The target is a DUF4871 domain-containing protein from Ornithinibacillus.

Target sequence: MMYRDRKFTILFAIVLFITGCATNTTKEEAEENATPKKDSPIDWQVRNDYLDDHGQILFSVLPDPNLTADKPYSYVFNFKESFDAYKNKELTIYAYHKEKEERITALSPKKISDPSPGYSSLEEFTTVIELPHSGLWRFEIVFDEEVYGDVIIEVDD

Starting binder: MMTEEEKREELEKKYKETWKKMNKKLVEIYAEGLGDNADEDPEFRKLFDEVMRLYRELERMEQ

Co-folded model of the target and the binder:
């Protein structure tokens, strides 16, 4: 299950900085900081793995090695936690294009009811996605409206 | 008689070709509205298993 490209990027979800401190009430930055977001800068380097806080692979993607823009291609996702972490949640995948700043829904919300066939987990989850542009794309994985992590892939012309 | 590099190139070619067949099959299954049950299609499962076997062999040769 080893991937050839092992670029590890650690993303930390930094929760709210300062809310109770309200030094003044001029507000736009304070309101922006009060909104819980994954606001760490995105490292737009190709990476097929997303690591947890302990440096272990939380999930990975294996894209079609023939991948080009404007055609439907298959992708293999491997989600490494026990199935209880995903059970009865809705999986959504958003895709963000770096240069054009375009977002698409790559996988519409899908209820996860059963593990992958032959597994006790959500491994080898395979889906079809069509990306309209070449270049760098960020897949953002969402379970029940909570961002789970992301990976960066490159799509050829 | 094949060198290690020739073996790797042949394996990579087969990996890409097999994935292309798998992709075509999976896209057809999705177009028929059967994507949620793709793993029940015996042709898809055979192609998927071969893709993953080839991928793991290529990873092993990377060492």
């Amino acid at each position: 299950m080893m991937y050839r490209d092992r670029k590890f990027t650690i993303l930390f979800a930094i929760v709210l900085f300062i809310t109770g401190c309200a030094t003044n009430t001029t507000k736009e930055e304070a309101e922006e900081n009060a909104t819980p977001k994954k606001d760490s800068p995105i490292d737009w380097q190709v990476r097929n793995d997303y690591l947890d806080d302990h440096g272990q692979i939380l999930f990975s993607v294996l894209p079609d090695p023939n991948l080009t823009a404007d055609k439907p291609y298959s992708y293999v996702f491997n989600f490494k936690e026990s199935f209880d972490a995903y059970k009865n949640k809705e999986l959504t995948i958003y895709a963000y294009h770096k240069e054009k700043e375009e977002r698409i829904t790559a996988l519409s919300p899908k209820k996860i009811s059963d593990p992958s066939p032959g597994y006790s987990s959500l491994e080898e989850f395979t889906t079809v996605i069509e990306l309209p542009h070449s270049g760098l794309w960020r897949f953002e994985i969402v379970f029940d409206e909570e961002v789970y992590g992301d990976v960066i892939i490159e799509v050829d012309d | 008689m094949m060198t290690e590099e020739e073996k790797r190139e042949e394996l990579e070619k087969k990996y890409k070709e097999t994935w292309k067949k798998m992709n075509k099959k999976l896209v057809e299954i999705y177009a028929e509205g059967l994507g949620d049950n793709a793993d029940e299609d015996p042709e898809f499962r055979k192609l998927f298993d071969e893709v993953m076997r080839l991928y793991r062999e290529l990873e092993r040769m990377e060492q």

All structures and outcomes here are computed: a prediction, not a laboratory measurement, decides how each design ranks.

What does Phe44Trp + Tyr55Glu + Arg56Ile, in the binder's second helix, do to the starting design?

It ranks worse, so the start remains the parent, the best design so far. Trp44 rests more fully on target Thr126, and position 56 makes no steady contact either way. The pose shifts, giving binder Arg45 a salt bridge to target Glu124 but costing binder Trp19 its hydrogen bond to target Ser74. Glu55 puts a charge against the target's hydrophobic Leu62, where a ring lay, which may contribute.

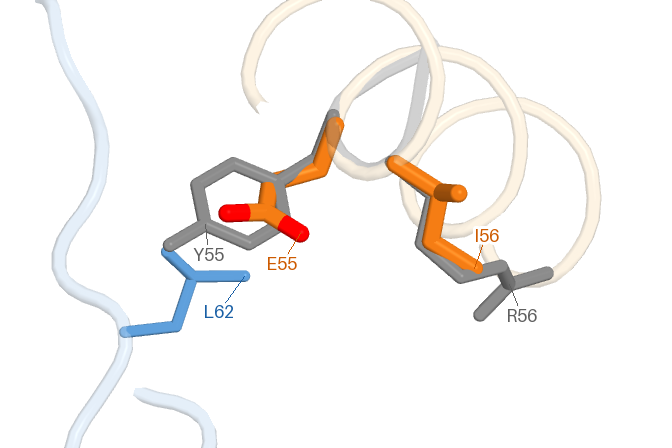
Tyr55Glu + Arg56Ile near target Leu62, with old side chains gray, new ones orange and target residues blue. Each close-up shows one of several predicted models, with close polar atoms joined by dashes; a bond that most other predictions lack is treated as absent in the text.

How does Tyr15Arg + Lys16Ala + Leu26Ile, in the first helix, fare?

Predicted affinity is far lower, and the binder cannot be placed reliably. In the parent, Tyr15 and Lys16 lie against target Pro65, and Leu26 against target Val128. Losing cover over the proline is a plausible cause, though no edit is isolated.

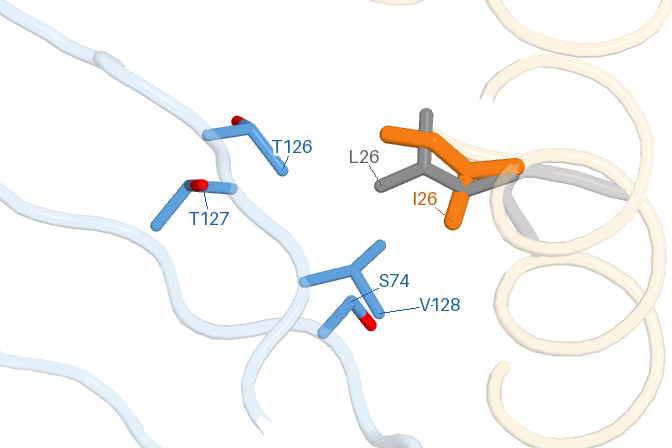
Leu26Ile overlaid on the parent's pose, near target Ser74, Thr126, Thr127 and Val128.

What happens with Tyr30Glu alone, late in the first helix?

The design ranks better and becomes the parent. Tyr30 hydrogen-bonds to target Thr127 and touches target Val128, whereas Glu30 keeps only the valine contact, in a shifted pose. The contacts do not explain the gain.

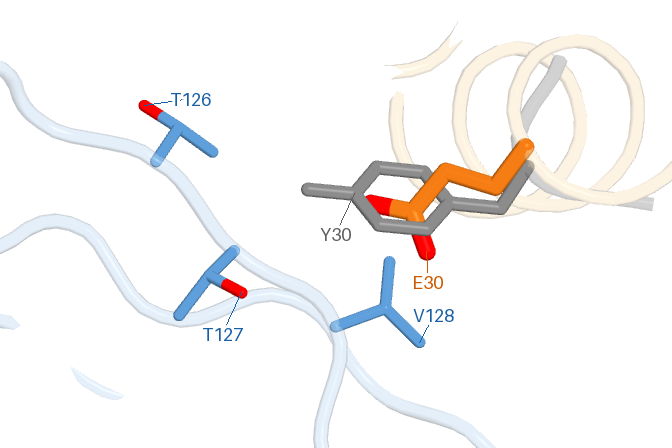
Tyr30Glu beside target Thr126, Thr127 and Val128.

What follows from Val27Phe + Glu30Arg + Asp36His, spanning the first helix and the loop?

This variant is predicted to bind far worse and has no dependable pose. The parent's Val27 fits against target Pro72 and Val128, where phenylalanine may be too bulky. The other edits remove negative charges, including the one that pairs binder Asp36 with target Lys110.

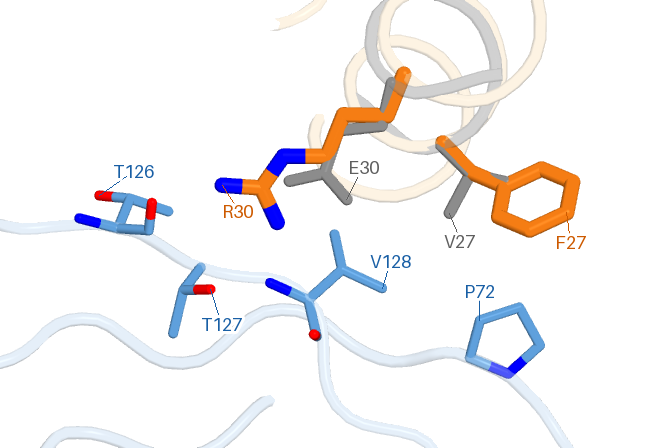
Val27Phe + Glu30Arg overlaid on the parent's pose, near target Pro72 and Val128.

How does Asn23Ala, in the first helix, compare with the parent?

It ranks far worse, leaving the binder's placement uncertain. Asn23 hydrogen-bonds to the target backbone at Pro72 and Ser74, bonds to the serine's side chain too, and leans on target Tyr73. Alanine's methyl group cannot make these bonds, which suggests that the amide anchors the helix to this strand.

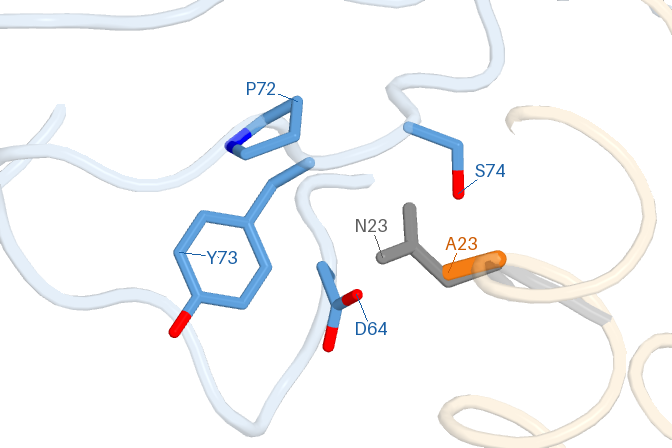
Asn23Ala overlaid on the parent's pose, near target Asp64, Pro72, Tyr73 and Ser74.

What about Trp19Tyr, one helical turn earlier?

Predicted binding is far worse, and no trustworthy pose emerges. Trp19 spreads over target Leu62, Pro63, Asp64, Pro65 and Val76, hydrogen-bonding to target Asp64 and Ser74. In this parent, the smaller ring apparently cannot replace those interactions.

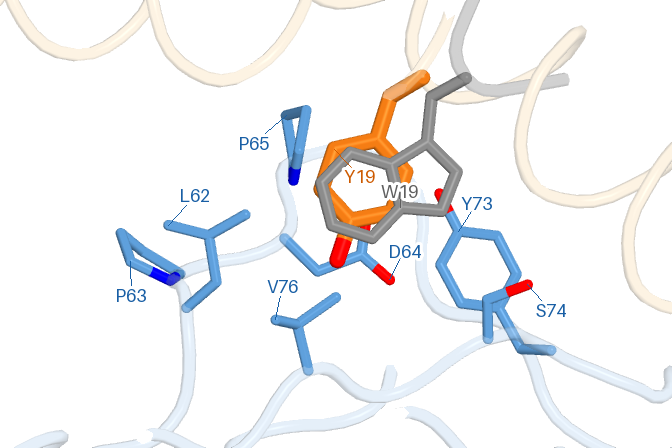
Trp19Tyr among target Leu62, Asp64, Pro65, Ser74 and Val76.

Where does Lys16Met + Glu30Leu + Asp36Tyr rank?

It ranks far worse, and its position on the target is unresolved. The parent's Lys16 contacts target Pro65 and Asn66, its Glu30 meets target Val128, and its Asp36 pairs with target Lys110. Every edit removes a charge, and the missing salt bridge is one possible cost.

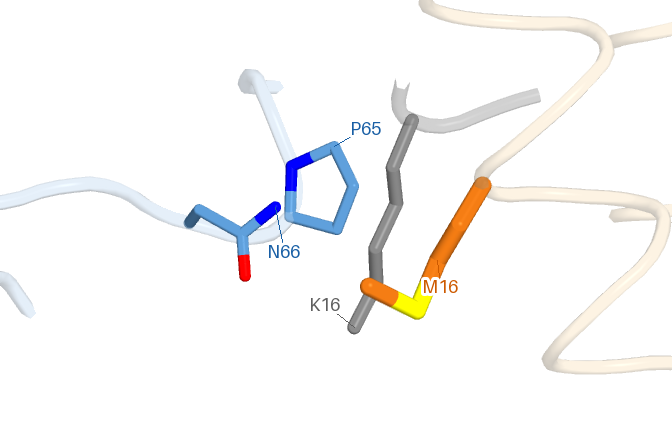
Lys16Met beside target Pro65 and Asn66.

How does Glu30Lys + Phe48Gln + Tyr55Leu, spread over both helices, turn out?

The design is predicted to bind much worse. The parent's Phe48 lies against target Val76 and Glu124; in a shifted pose, Gln48 instead hydrogen-bonds to target Thr126 and the Glu124 backbone. Lys30 hardly reaches target Val128, while Leu55 keeps the contact with target Leu62. Lost packing or the charge reversal at position 30 may outweigh the new bonds.

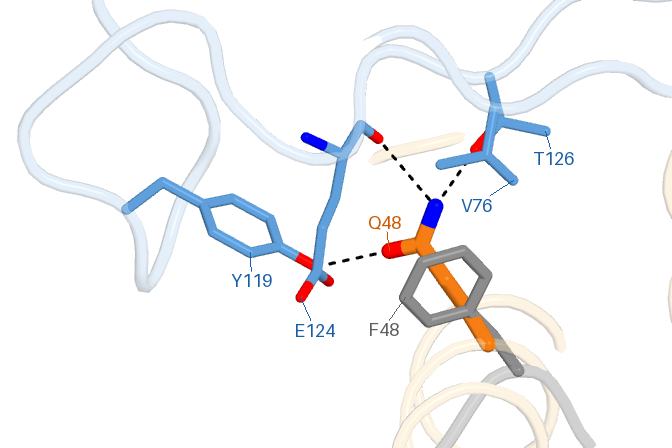
Phe48Gln near target Val76, Tyr119, Glu124 and Thr126.

What is the effect of Trp19His + Lys20Leu + Arg56Tyr?

Predicted affinity is much lower, with no reliable pose to inspect. In the parent, Lys20 only grazes target Asn66, and Arg56 has no steady partner. Suspicion therefore falls on histidine, which offers the target's Leu62 to Pro65 stretch less surface than tryptophan does, although the trial cannot separate the edits.

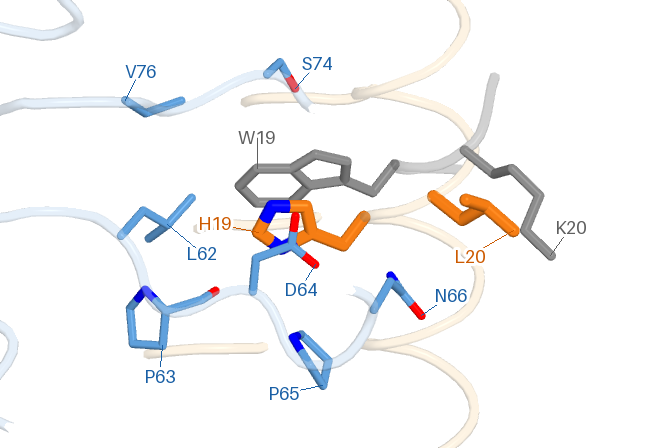
Trp19His + Lys20Leu near target Leu62, Asp64, Pro65, Asn66 and Ser74.

What does Tyr15Arg + Val27Arg + Glu30Asp, all in the first helix, do?

This combination ranks far worse and yields no credible pose. The parent's Tyr15 covers target Pro65, and its Val27 meets target Pro72 and Val128. These nonpolar surfaces probably suit long, charged arginines poorly. Asp30 retains the negative charge but may be too short to reach the valine.

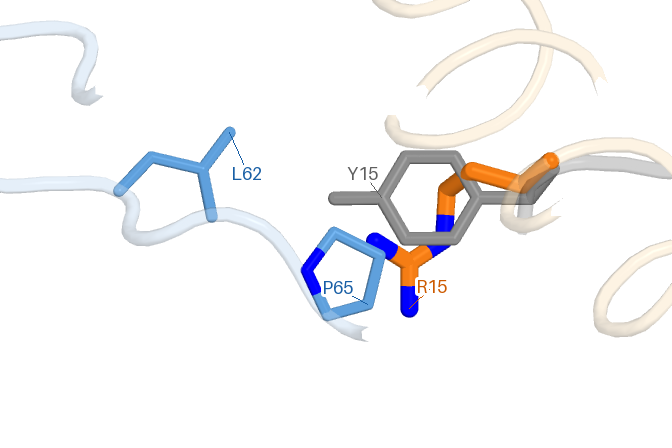
Tyr15Arg overlaid on the parent's pose, near target Leu62 and Pro65.

How does the binder respond to Lys16Arg + Glu30Met + Phe48Leu?

Its predicted affinity falls steeply. Arg16 stays on target Pro65 but lacks the bond to target Asn66, Met30 reaches target Pro72 as well as Val128, and Leu48 keeps only target Val76. As the pose moves, binder Asn23 and Val27 lose their contacts with target Pro72, and binder Asp36 loses its salt bridge. These indirect losses may matter more than the local changes.

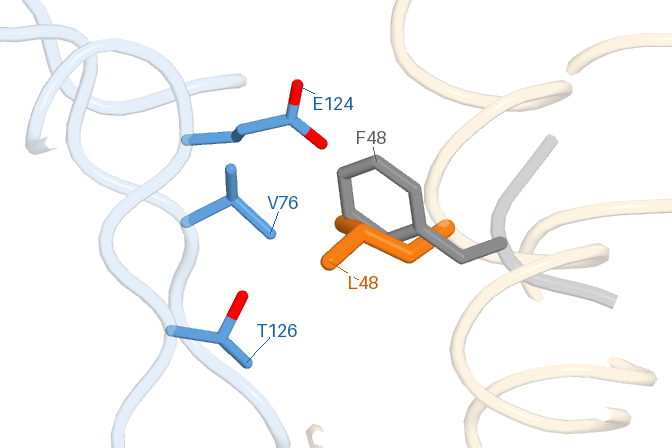
Phe48Leu near target Val76, Glu124 and Thr126.

What comes of Tyr15Phe + Trp19Tyr + Ala38Gln, in the first helix and the loop?

It is predicted to bind better, and all three edits pass into the parent. Phe15 stays on target Pro65. In a shifted pose, Tyr19 gives up tryptophan's contacts with target Pro63 and Val76 but hydrogen-bonds to the target backbone at Leu62 and Ser74. Gln38 bonds to the backbone of target Thr126, where alanine had no lasting contact. Since Trp19Tyr alone ranks far worse, one or both companion edits apparently make the tyrosine workable.

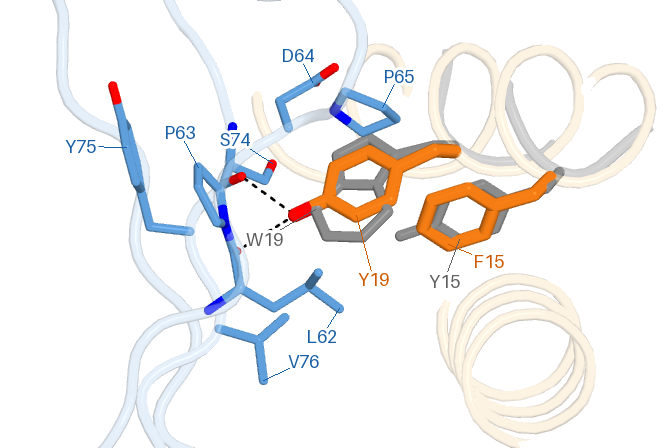
Tyr15Phe + Trp19Tyr among target Leu62, Asp64, Pro65, Ser74 and Val76.

Where does Asn37His + Phe48Lys + Tyr55His, in the loop and second helix, leave the design?

Predicted affinity is higher, making this the new parent. Lys48 gives up target Val76, lies along target Glu124, and hydrogen-bonds to that residue's backbone and to target Thr126. Gln48 made the same bonds in a much poorer design, so a positive charge near the glutamate may help, though the companion edits differ. His55 still rests on target Leu62, and position 37 has no steady partner before or after. The shifted pose pairs binder Arg45 with target Glu124 but also brings the like-charged binder Asp49 close.

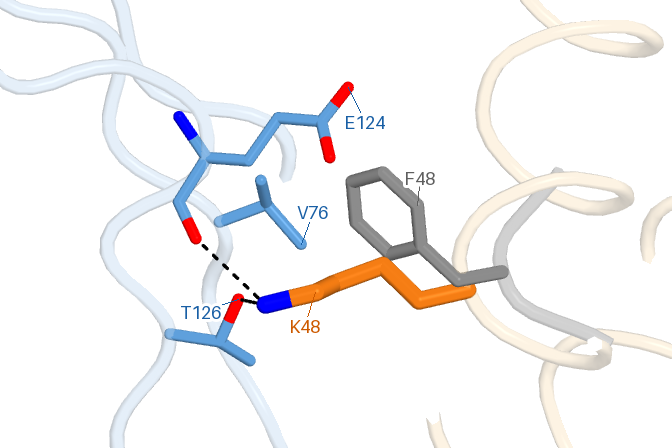
Phe48Lys near target Val76, Glu124 and Thr126.

What happens with Glu62Asp, near the end of the binder's second helix?

It ranks about the same, and the parent is kept. Glu62 makes no consistent contact, and Asp62 merely brushes target Phe8. Shortening an acidic side chain outside the main interface seems to matter little.

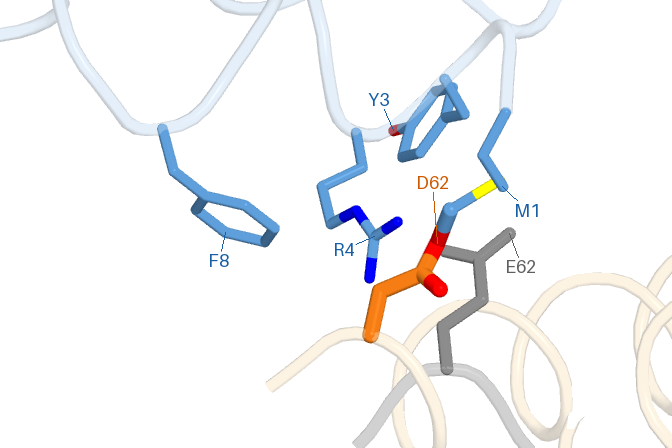
Glu62Asp with target Met1, Tyr3, Arg4 and Phe8.

How does Asn23Glu + Met52Arg + His55Met fare?

It ranks far worse. Glu23 keeps a bond to the backbone of target Ser74 but loses asparagine's other hydrogen bonds and sits near target Asp64, which probably repels it. In the second helix, Arg52 trades methionine's packing on target Leu62 and Val76 for a hydrogen bond to target Tyr119 and a salt bridge to target Glu124, while binder Arg45 loses its own bridge. Met55 stays on target Leu62, but binder Val27 loses its packing. Several changes could therefore share the blame.

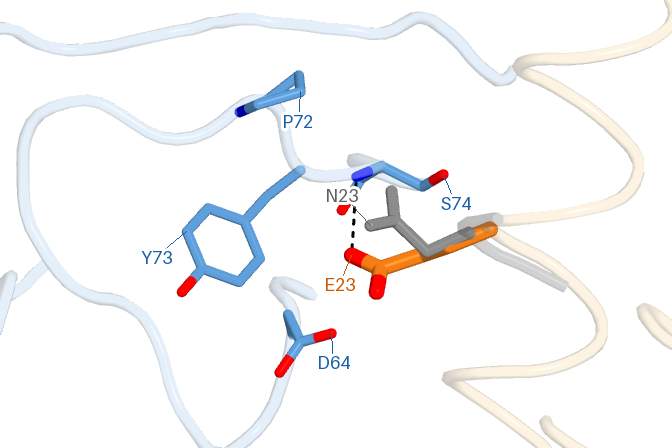
Asn23Glu near target Asp64, Pro72, Tyr73 and Ser74.

What is the result of Leu26Ala + Lys48Arg + Met52His?

The variant is predicted to bind far worse. Leu26 covers target Thr126, Thr127 and Val128, whereas Ala26 scarcely reaches the target. Arg48 touches target Glu124 without lysine's hydrogen bonds, and His52 bonds to that glutamate but leaves target Leu62 and Val76. Thinner hydrophobic packing from both helices is a likely contributor.

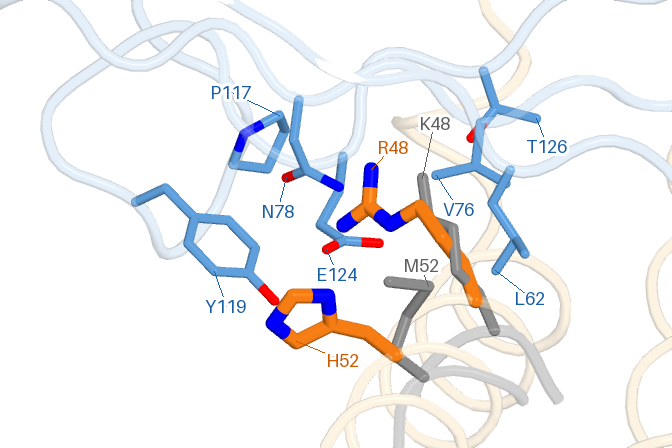
Lys48Arg + Met52His near target Leu62, Val76, Glu124 and Thr126.

How does Tyr19Gln + Leu26Phe + Asp36Ile compare with the parent?

Predicted affinity is far lower. Gln19 touches only target Asp64, losing tyrosine's backbone bonds and most of its packing. Phe26 keeps leucine's partners. Ile36 cannot form a salt bridge with target Lys110, although binder Glu30 takes over that pairing. The missing ring at position 19 seems the likeliest cause, but it is not isolated.

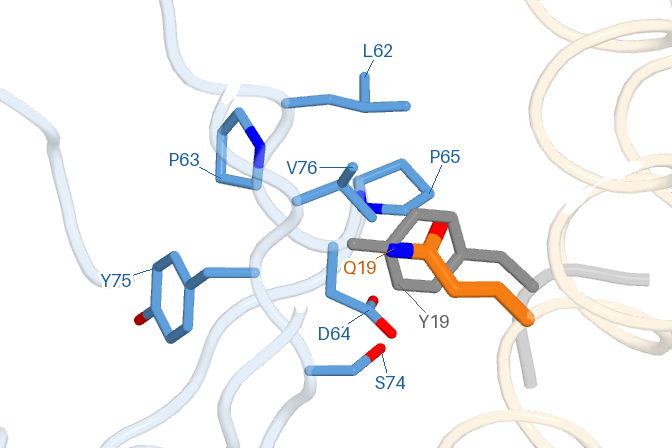
Tyr19Gln among target Leu62, Asp64, Pro65, Ser74 and Val76.

The best design overall carries Tyr15Phe + Trp19Tyr + Tyr30Glu + Asn37His + Ala38Gln + Phe48Lys + Tyr55His. It ranks far better than the start, and its interface is predicted with confidence.

Final binder: MMTEEEKREELEKKFKETYKKMNKKLVEIEAEGLGDHQDEDPEFRKLKDEVMRLHRELERMEQ

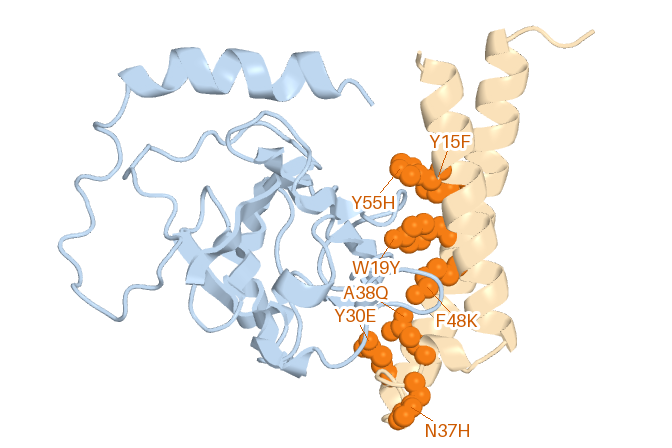
The final complex, with the target pale blue, the binder pale orange and side chains that differ from the start as orange spheres.

The predictions favor a binder anchored by Asn23, whose amide bonds to the target at Pro72 and Ser74, and by a large aromatic ring at position 19 over the target's Leu62 to Pro65 stretch. Tryptophan serves there, while tyrosine ranks well only in designs that also carry Phe15 and Gln38. Around these anchors, the favored designs supply nonpolar cover: a ring at position 15 on target Pro65, Leu26 and Val27 around target Val128, and Met52 on target Leu62 and Val76.

Elsewhere the predictions lean toward polar side chains: glutamate at binder position 30, Asp36 facing target Lys110, Gln38 reaching the backbone of target Thr126, and Arg45 and Lys48 beside target Glu124. Of these, only Glu30 is supported by an edit made alone. The predictions argue against removing the amide at position 23. With less certainty, because the edits come in groups, they also disfavor histidine or glutamine at 19, alanine at 26, bulky or charged residues at 27, polar replacements for Met52, and losing the negative charge at 30 or 36.